Student: The target is a DUF3820 family protein from Oceanimonas: MAESVLPGLDQAGLLRIIRKPMPYGKYRGQPLLRLPLAYLCWMERKGWPEGALGAELALIYELKHNGLDQALYGWVRPEQQG

The starting antibody Fv, numbered sequentially along each chain, is: VH: QVQLQQSGAELVKPGASVKLSCKASGYTSTIFNIYWVKQRPGQGLEWIGEISMFFEYKNFNEKFKSKATLTVDKSSSTAYMQLSSLTSEDSAVYYCTRISRYNYWGQGTLVTVSA VL: DIQMTQSPASLSVSVGETVTITCRASENIDGLLAWYQQKQGKSPQLLVYASDELEDGVPSRFSGSGSGTQYSLKINSLQSEDFGSYYCQHFYRSPRTFGGGTKLEIK

This is the structural model for those sequences.
Amino acid sequence: MAESVLPGLDQAGLLRIIRKPMPYGKYRGQPLLRLPLAYLCWMERKGWPEGALGAELALIYELKHNGLDQALYGWVRPEQQG
Amino acid sequence: QVQLQQSGAELVKPGASVKLSCKASGYTSTIFNIYWVKQRPGQGLEWIGEISMFFEYKNFNEKFKSKATLTVDKSSSTAYMQLSSLTSEDSAVYYCTRISRYNYWGQGTLVTVSA
Amino acid sequence: DIQMTQSPASLSVSVGETVTITCRASENIDGLLAWYQQKQGKSPQLLVYASDELEDGVPSRFSGSGSGTQYSLKINSLQSEDFGSYYCQHFYRSPRTFGGGTKLEIK
């Protein structure tokens, strides 16, 4: 079902990606979905990291760029203070 | 090659409805949204609303919430906007687009409401 | 809703001049602003993404800048093909409102 709608990505895979903690940088430890879009724009300009993290960040970038993250915030822990 | 192809011009009577289409091609994923923009002759751009292709998640400019209905057909990668209870104020070019690092605008669909 | 105040509404200028168009957001939009150019009878075209990133193929005489609530598009040494309308749009949250536009005309 999810595979026919999102080839190569099911609901469990999406949940895993959006909840994954950022492994380094200014937002280390934050769920990827919680990364600010402006930070992701900066990373895209520099080039995504190689491997799985780069692909996952590119997906988060696309989700946030299209406003789809608004529907997903309930699935990750609340942002601490800003 | 990502493209947004819009349906052809419409000439309609006041009080009728019209359904505009926007077909996306060249995408490898359905996880994106399409948003719609209105432009009356000689006027600026107005954001109408958006719809997620995957989640059917919708947001509207409050001004258009009772005027526009947004739907998608995932199997054809096509977004639709129905405009209801048409008046002369609805005569405009309507674009579909998405916010992206790349330039993805449809060619626009002219709707003319005339008695 | 975030309101975008774009100025000036129109400009009459000569080829070779430098033009600055501004957009003020009613609240912080964190650099999440795009600039578009629209030629008569055509779809808008993206010029600048995320405040200051020039799109591929856009001449280097165009530049974007700003942060917080204040943003600008600058055109150095204006060329004849630059005449048309310009719009800013934020994409910080829905609704993703546009500025009122700037019509750039040849003097």
């Amino acid at each position: 079902m999810a595979e026919s709608v999102l080839p190569g990505l099911d609901q469990a895979g999406l949940l895993r990606i959006i909840r994954k903690p950022m492994p380094y940088g200014k937002y280390r430890g934050q769920p990827l979905l919680r990364l600010p879009l402006a930070y992701l724009c900066w990373m895209e300009r520099k080039g995504w990291p190689e491997g799985a993290l780069g692909a996952e960040l590119a997906l988060i970038y696309e989700l946030k760029h299209n406003g789809l993250d608004q529907a997903l915030y309930g699935w990750v822990r609340p942002e601490q203070q800003g | 090659q990502v493209q947004l192809q819009q349906s052809g011009a419409e000439l309609v009577k006041p009080g009728a409805s019209v359904k505009l289409s926007c077909k996306a091609s060249g995408y490898t994923s359905t996880i994106f949204n399409i948003y719609w923009v209105k432009q009356r002759p000689g006027q600026g751009l107005e954001w109408i609303g958006e719809i997620s292709m995957f989640f059917e998640y919708k947001n509207f400019n409050e001004k258009f919430k009772s005027k526009a209905t947004l739907t998608v057909d995932k199997s054809s990668s096509t977004a639709y906007m129905q405009l209801s209870s048409l008046t002369s104020e609805d005569s405009a070019v309507y674009y579909c687009t998405r916010i992206s690092r790349y330039n993805y605008w449809g060619q626009g669909t002219l709707v003319t409401v005339s008695a | 809703d975030i309101q975008m105040t774009q100025s000036p509404a129109s400009l009459s200028v000569s080829v070779g001049e430098t033009v600055t168009i501004t957009c003020r957001a009613s609240e912080n939009i964190d650099g999440l602003l795009a600039w578009y150019q629209q030629k008569q009878g055509k779809s808008p075209q993206l010029l600048v993404y995320a405040s200051d990133e020039l799109e591929d193929g856009v001449p280097s005489r165009f530049s974007g800048s700003g942060s917080g609530t204040q943003y600008s598009l600058k055109i150095n040494s204006l060329q004849s093909e630059d005449f048309g309308s310009y719009y800013c749009q934020h994409f910080y949250r829905s609704p993703r409102t546009f500025g009122g536009g700037t019509k750039l005309e040849i003097k």

Tutor: All structures and binding changes here are computed predictions, not laboratory measurements.

Student: What does leucine in place of heavy Phe32, in CDR-H1, do?

Tutor: The starting design has no reliable pose, so the phenylalanine's contacts are unknown. Predicted affinity is about unchanged. The smaller side chain leaves the pose unresolved, and the start remains the current lead.

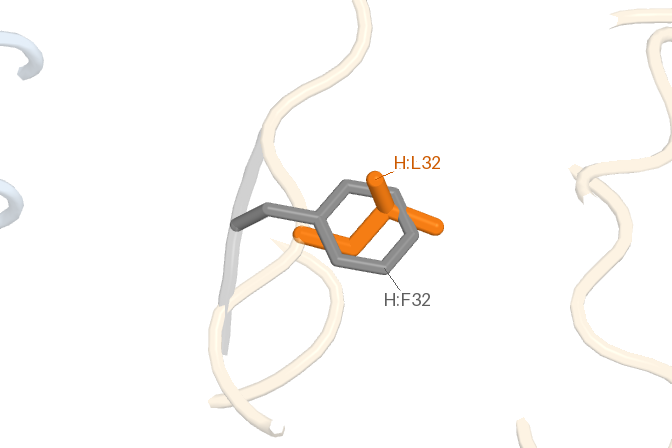
Leucine in place of heavy Phe32, with no target residue nearby; close-ups show old side chains in gray, new in orange and target residues in blue. Here and below, any dashes link polar atoms that lie close in one sampled model; some don't hold up in repeat predictions, and the text doesn't count them.

Student: And tyrosine in place of heavy Phe32, with phenylalanine in place of light Leu32?

Tutor: Neither original residue has a known partner. The pair is predicted to diminish binding and is dropped. There is still no dependable pose to explain why.

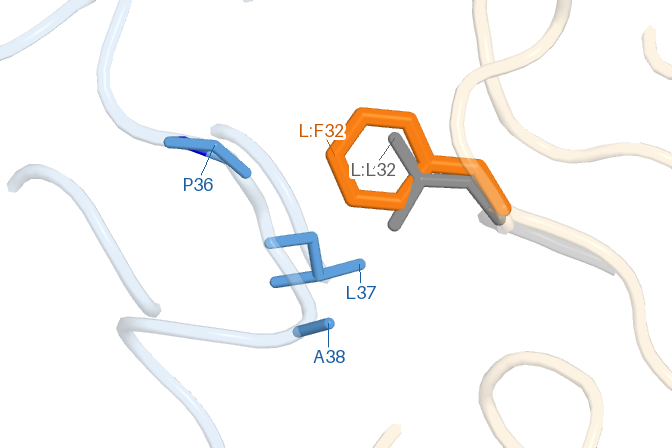
Phenylalanine in place of light Leu32, near target Pro36, Leu37 and Ala38.

Student: What about lysine in place of heavy Ser52 and methionine in place of light Arg96?

Tutor: Their contacts, in CDR-H2 and CDR-L3, are also unknown. This design is less likely to bind, by the model. It moves a positive charge between chains, but its placement is too uncertain to interpret. The start stays.

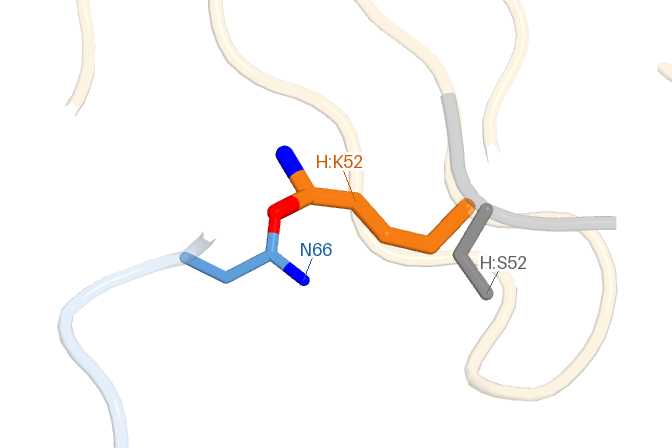
Lysine in place of heavy Ser52, near target Asn66.

Student: Suppose the heavy chain has tyrosine in place of Phe32 and serine in place of Asn33?

Tutor: Again, the old residues have no established contacts. Predicted affinity increases, and this becomes the current lead. A pose emerges, with Ser33 resting against target Asn66 and Tyr32 grazing it. The smaller serine may let the loop approach, though neither edit is tested alone.

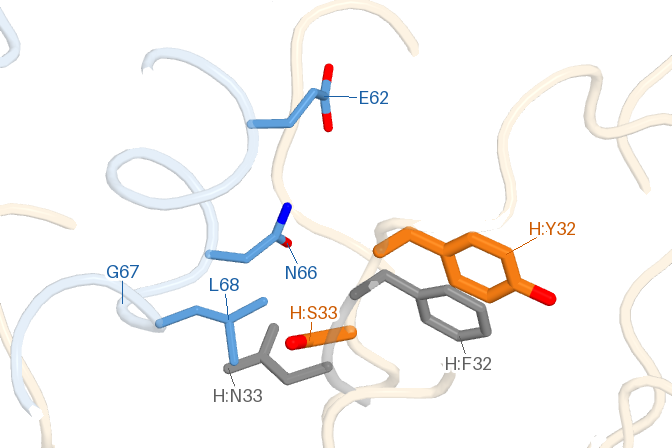
Tyrosine and serine in place of heavy Phe32 and Asn33, with target Glu62, Asn66, Gly67 and Leu68.

Student: How about threonine in place of heavy Ser100 and serine in place of light Tyr49?

Tutor: Ser100 brushes target His65, while the framework residue Tyr49 lies against His65 and hydrogen-bonds to it and to target Tyr61. The edits are predicted to diminish binding, so neither is kept. The pose becomes unreliable, plausibly because serine lacks tyrosine's reach and ring, although the threonine may contribute.

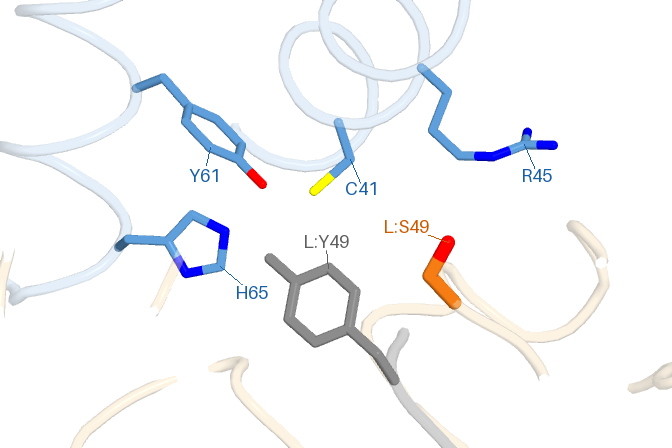
Serine in place of light Tyr49, with target Cys41, Arg45, Tyr61 and His65.

Student: And histidine in place of heavy Thr28, with glutamine in place of heavy Arg101?

Tutor: Thr28 skims target Glu3, and Arg101 forms a salt bridge with target Glu44. Predicted affinity holds about level, so the current lead stands. His28 finds no lasting partner, while Gln101 stays against Glu44, with a backbone hydrogen bond. The pose shifts, and new hydrogen bonds from heavy Ser33 and Tyr35 to target Asn66 and His65 may offset the lost bridge.

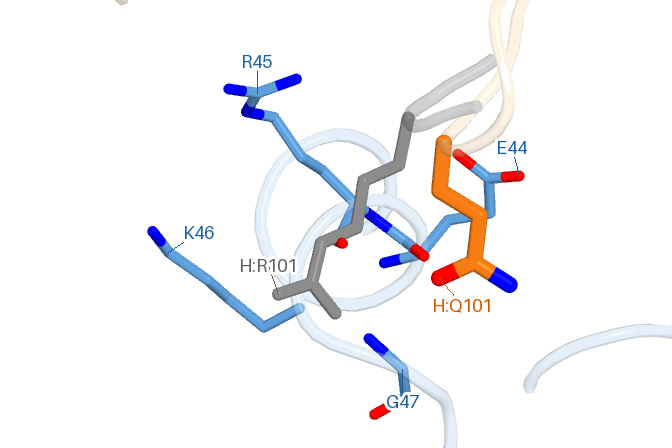
Glutamine in place of heavy Arg101, with target Glu44, Arg45, Lys46 and Gly47.

Student: What happens in CDR-H3 with phenylalanine in place of heavy Ile99 and arginine in place of heavy Ser100?

Tutor: Ile99 has a backbone hydrogen bond to target His65, which Ser100 only brushes. By the model, binding is about as likely as before, and both edits are set aside. In a shifted pose, Arg100 lies against target Tyr61 and His65 and bridges to Glu62. However, Phe99 makes no consistent contact and heavy Arg98 loses its own bridge to Glu62, so gains and losses may cancel.

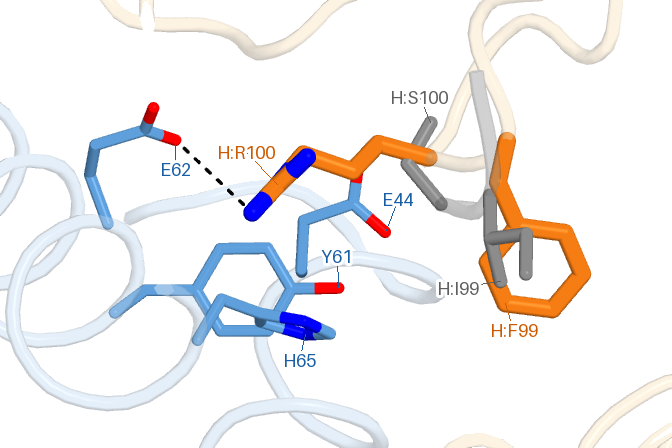
Phenylalanine and arginine in place of heavy Ile99 and Ser100, with target Glu44, Tyr61, Glu62 and His65.

Student: What about aspartate in place of heavy Phe54?

Tutor: This CDR-H2 phenylalanine has no persistent target contact. The edit is predicted to boost binding and joins the current lead. Asp54 has no partner either, so local contacts don't explain the gain. Elsewhere, heavy Tyr57 meets target Gly67, light Asp30 meets Ala38 and light Asp52 bridges to Arg45, while heavy Ser52 and Ile99 lose contacts. The effect is presumably indirect.

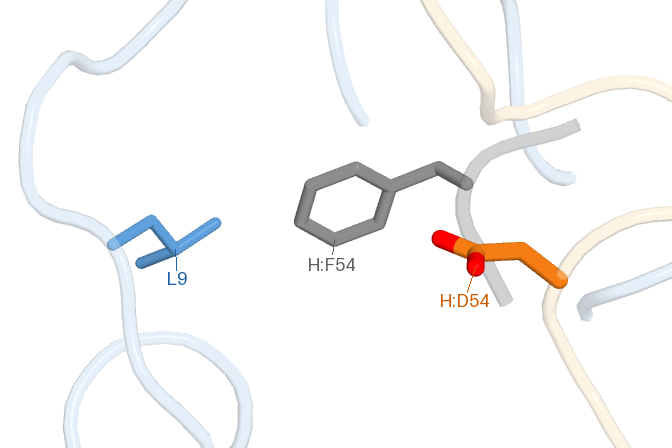
Aspartate in place of heavy Phe54, near target Leu9.

Student: And glutamate in place of heavy Tyr57, with isoleucine in place of light Leu32?

Tutor: Tyr57 covers target Gly67, Leu68 and Ala71 and hydrogen-bonds to the Gly67 backbone. Leu32 sits against target Leu37 and Ala38. Predicted affinity decreases sharply, and the design is discarded. No clear pose survives. A charged glutamate probably suits that nonpolar patch poorly, and isoleucine's earlier branching may also spoil the fit.

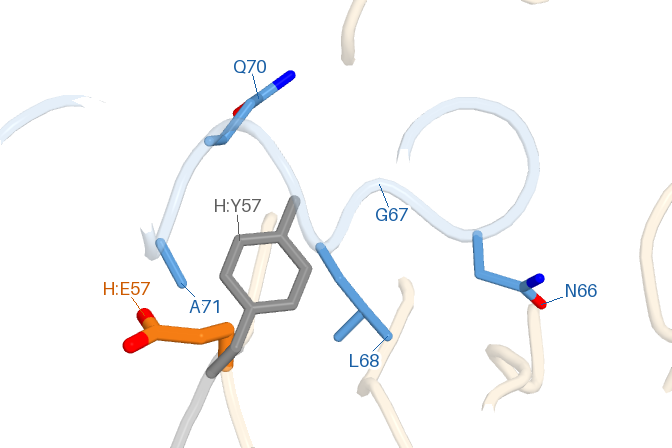
Glutamate in place of heavy Tyr57, overlaid on the earlier pose near target Asn66, Gly67, Leu68, Gln70 and Ala71.

Student: How about glutamate in place of heavy Thr28 and glycine in place of light Leu32?

Tutor: Thr28 now grazes target Ala2, and Leu32 has its hydrophobic contact with Leu37 and Ala38. This design is far less likely to bind, by the model, so the current lead holds. The pose is again uncertain. Glycine, with no side chain to cover that surface, is the likelier cause, but glutamate isn't excluded.

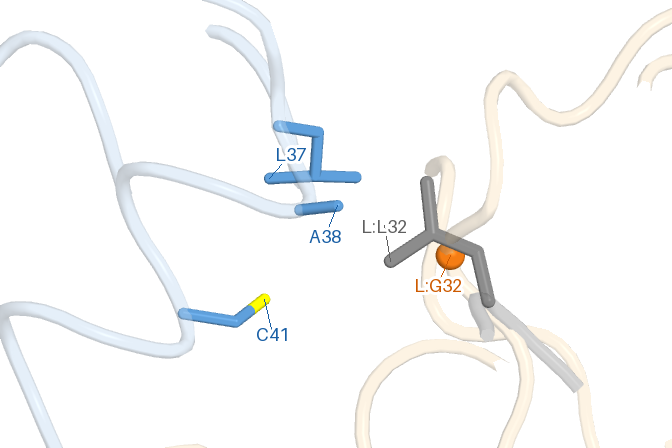
Glycine in place of light Leu32, with target Leu37, Ala38 and Cys41.

Student: Suppose we take serine in place of heavy Tyr32 and alanine in place of light Ser94?

Tutor: Both touch the target lightly, Tyr32 at Asn66 and Leu68, and Ser94 at Gln70. Predicted affinity decreases, and the edits are dropped. Ser32 still skims Asn66, but Ala94 has no regular contact. Heavy Ile99 regains its hydrogen bond while heavy Tyr57 leaves Gly67. Perhaps the ring at heavy 32 supports the neighboring loops.

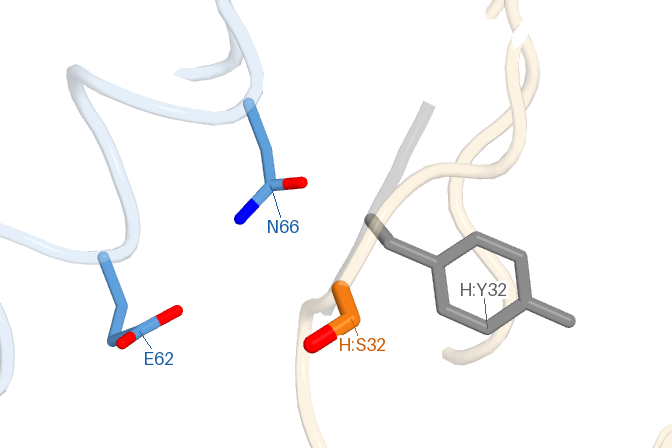
Serine in place of heavy Tyr32, with target Glu62 and Asn66.

Student: And histidine in place of light Phe91, again with alanine in place of light Ser94?

Tutor: Phe91 nestles against target Leu37 and His65, while Ser94 grazes Gln70. The pair is predicted to diminish binding greatly and isn't kept. The pose loses definition. Since the previous design held a pose with Ala94, suspicion falls on histidine, whose polar ring is a poorer partner for leucine.

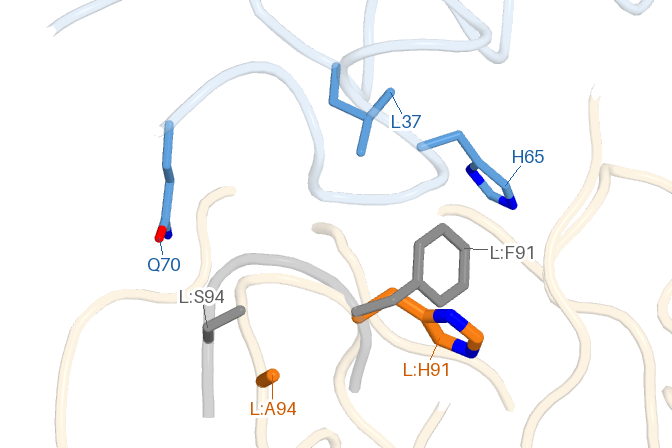
Histidine and alanine in place of light Phe91 and Ser94, with target Leu37, His65 and Gln70.

Student: What about tryptophan in place of heavy Tyr35 and serine in place of light Ala50?

Tutor: Tyr35 hydrogen-bonds to the backbone of target His65, and Ala50 just reaches target Arg45. The model makes binding less likely, leaving the current lead in place. Trp35 merely brushes His65, and Ser50 grazes Cys41 and Arg45. Heavy Ser33 and Tyr57 also lose packing against Asn66 and Gly67. Tryptophan lacks the hydroxyl, and its bulk may crowd this loop.

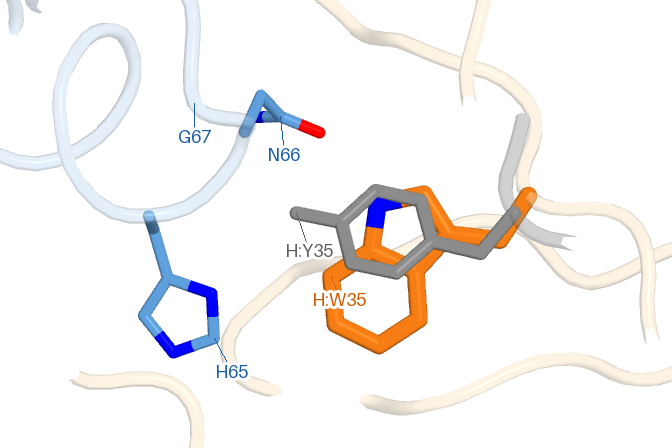
Tryptophan in place of heavy Tyr35, with target His65, Asn66 and Gly67.

Student: And arginine in place of heavy Ser100, with glutamine in place of light Glu55?

Tutor: Ser100 has only its faint contact with target His65, and Glu55 has no stable partner. Predicted affinity increases markedly, making this the current lead. Gln55 stays out of contact, but Arg100 lies along target Tyr61 and His65 and bridges to Glu62. The pose shifts, bringing heavy Glu50, Ser52 and Asn59 onto target Asn66, while light Asp30 and Tyr49 lose some packing. Arginine's length and charge seem to suit an aromatic surface ending in an acid.

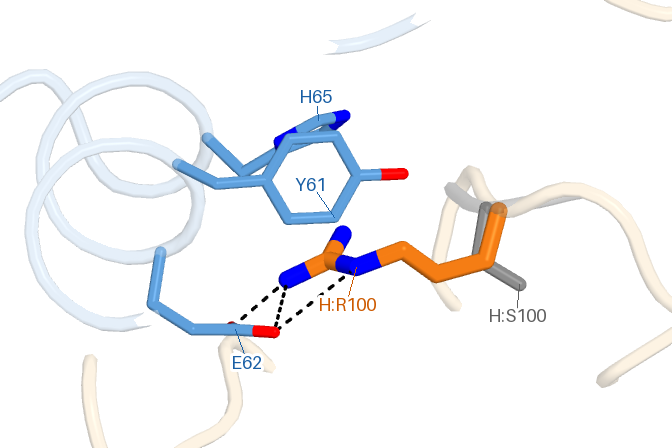
Arginine in place of heavy Ser100, with target Tyr61, Glu62 and His65.

Student: What does serine in place of heavy Arg100 do, keeping light Gln55?

Tutor: Arg100 holds those contacts with Tyr61, His65 and Glu62. The reversal is predicted to diminish binding, so arginine stays. Serine only skims His65, and heavy Glu50, Ser52 and Asn59 lose their hold on Asn66. This isolates a contribution from arginine. Its earlier pairing with Phe99 brought no gain, so its benefit apparently depends on the surrounding residues.

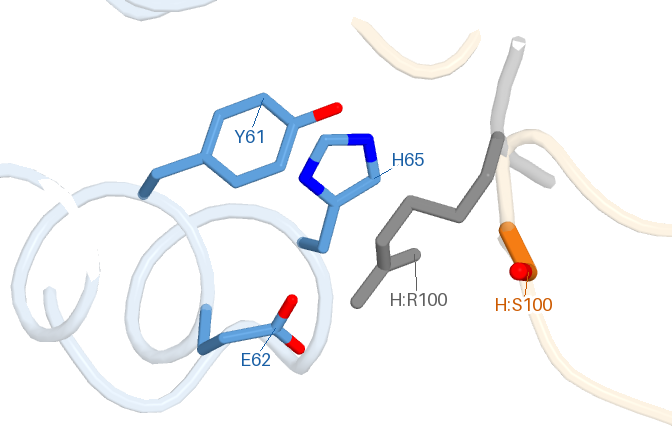
Serine in place of heavy Arg100, with target Tyr61, Glu62 and His65.

Student: Which design is best overall?

Tutor: The one carrying heavy Tyr32, Ser33, Asp54 and Arg100, plus light Gln55. It is far more likely to bind than the start, by the model, though its interface is only moderately certain: VH: QVQLQQSGAELVKPGASVKLSCKASGYTSTIYSIYWVKQRPGQGLEWIGEISMDFEYKNFNEKFKSKATLTVDKSSSTAYMQLSSLTSEDSAVYYCTRIRRYNYWGQGTLVTVSA VL: DIQMTQSPASLSVSVGETVTITCRASENIDGLLAWYQQKQGKSPQLLVYASDELQDGVPSRFSGSGSGTQYSLKINSLQSEDFGSYYCQHFYRSPRTFGGGTKLEIK

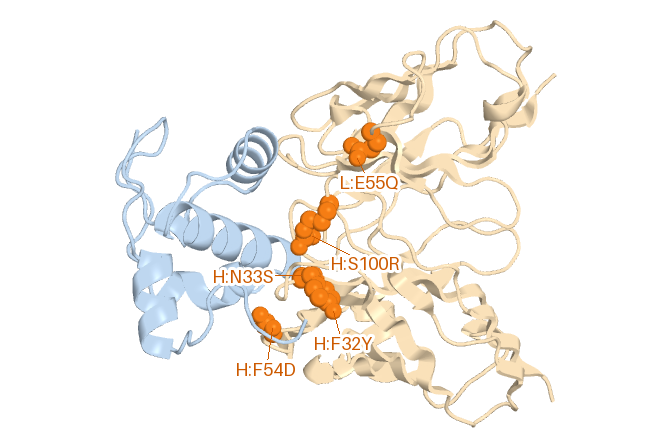
The final complex, target in pale blue and binder in pale orange, with side chains that differ from the start as orange spheres.

Student: So what does this target want from a binder?

Tutor: The predictions favor positive charge facing target Glu62, from heavy Arg98 and Arg100, with the latter also covering Tyr61 and His65. Target His65 and Asn66 take backbone hydrogen bonds from heavy Tyr35, heavy Asn59 and light Arg96, with small heavy Ser33 close by. Light Tyr49 hydrogen-bonds to target Tyr61. Heavy Arg101 pairs with target Glu44, though it seems replaceable, and light Glu53 pairs with Arg45.

The nonpolar patches favor hydrophobic partners: light Leu32 and Phe91 at target Leu37, and heavy Phe55 and Tyr57 around target Leu68. Away from direct contact, aspartate is preferred to phenylalanine at heavy 54.

The predictions argue against charge at heavy 57, a polar ring at light 91, extra bulk at heavy 35, shrinking light Tyr49 or heavy Tyr32, and replacing light Leu32. Those cautions all come from paired edits, so each remains an inference.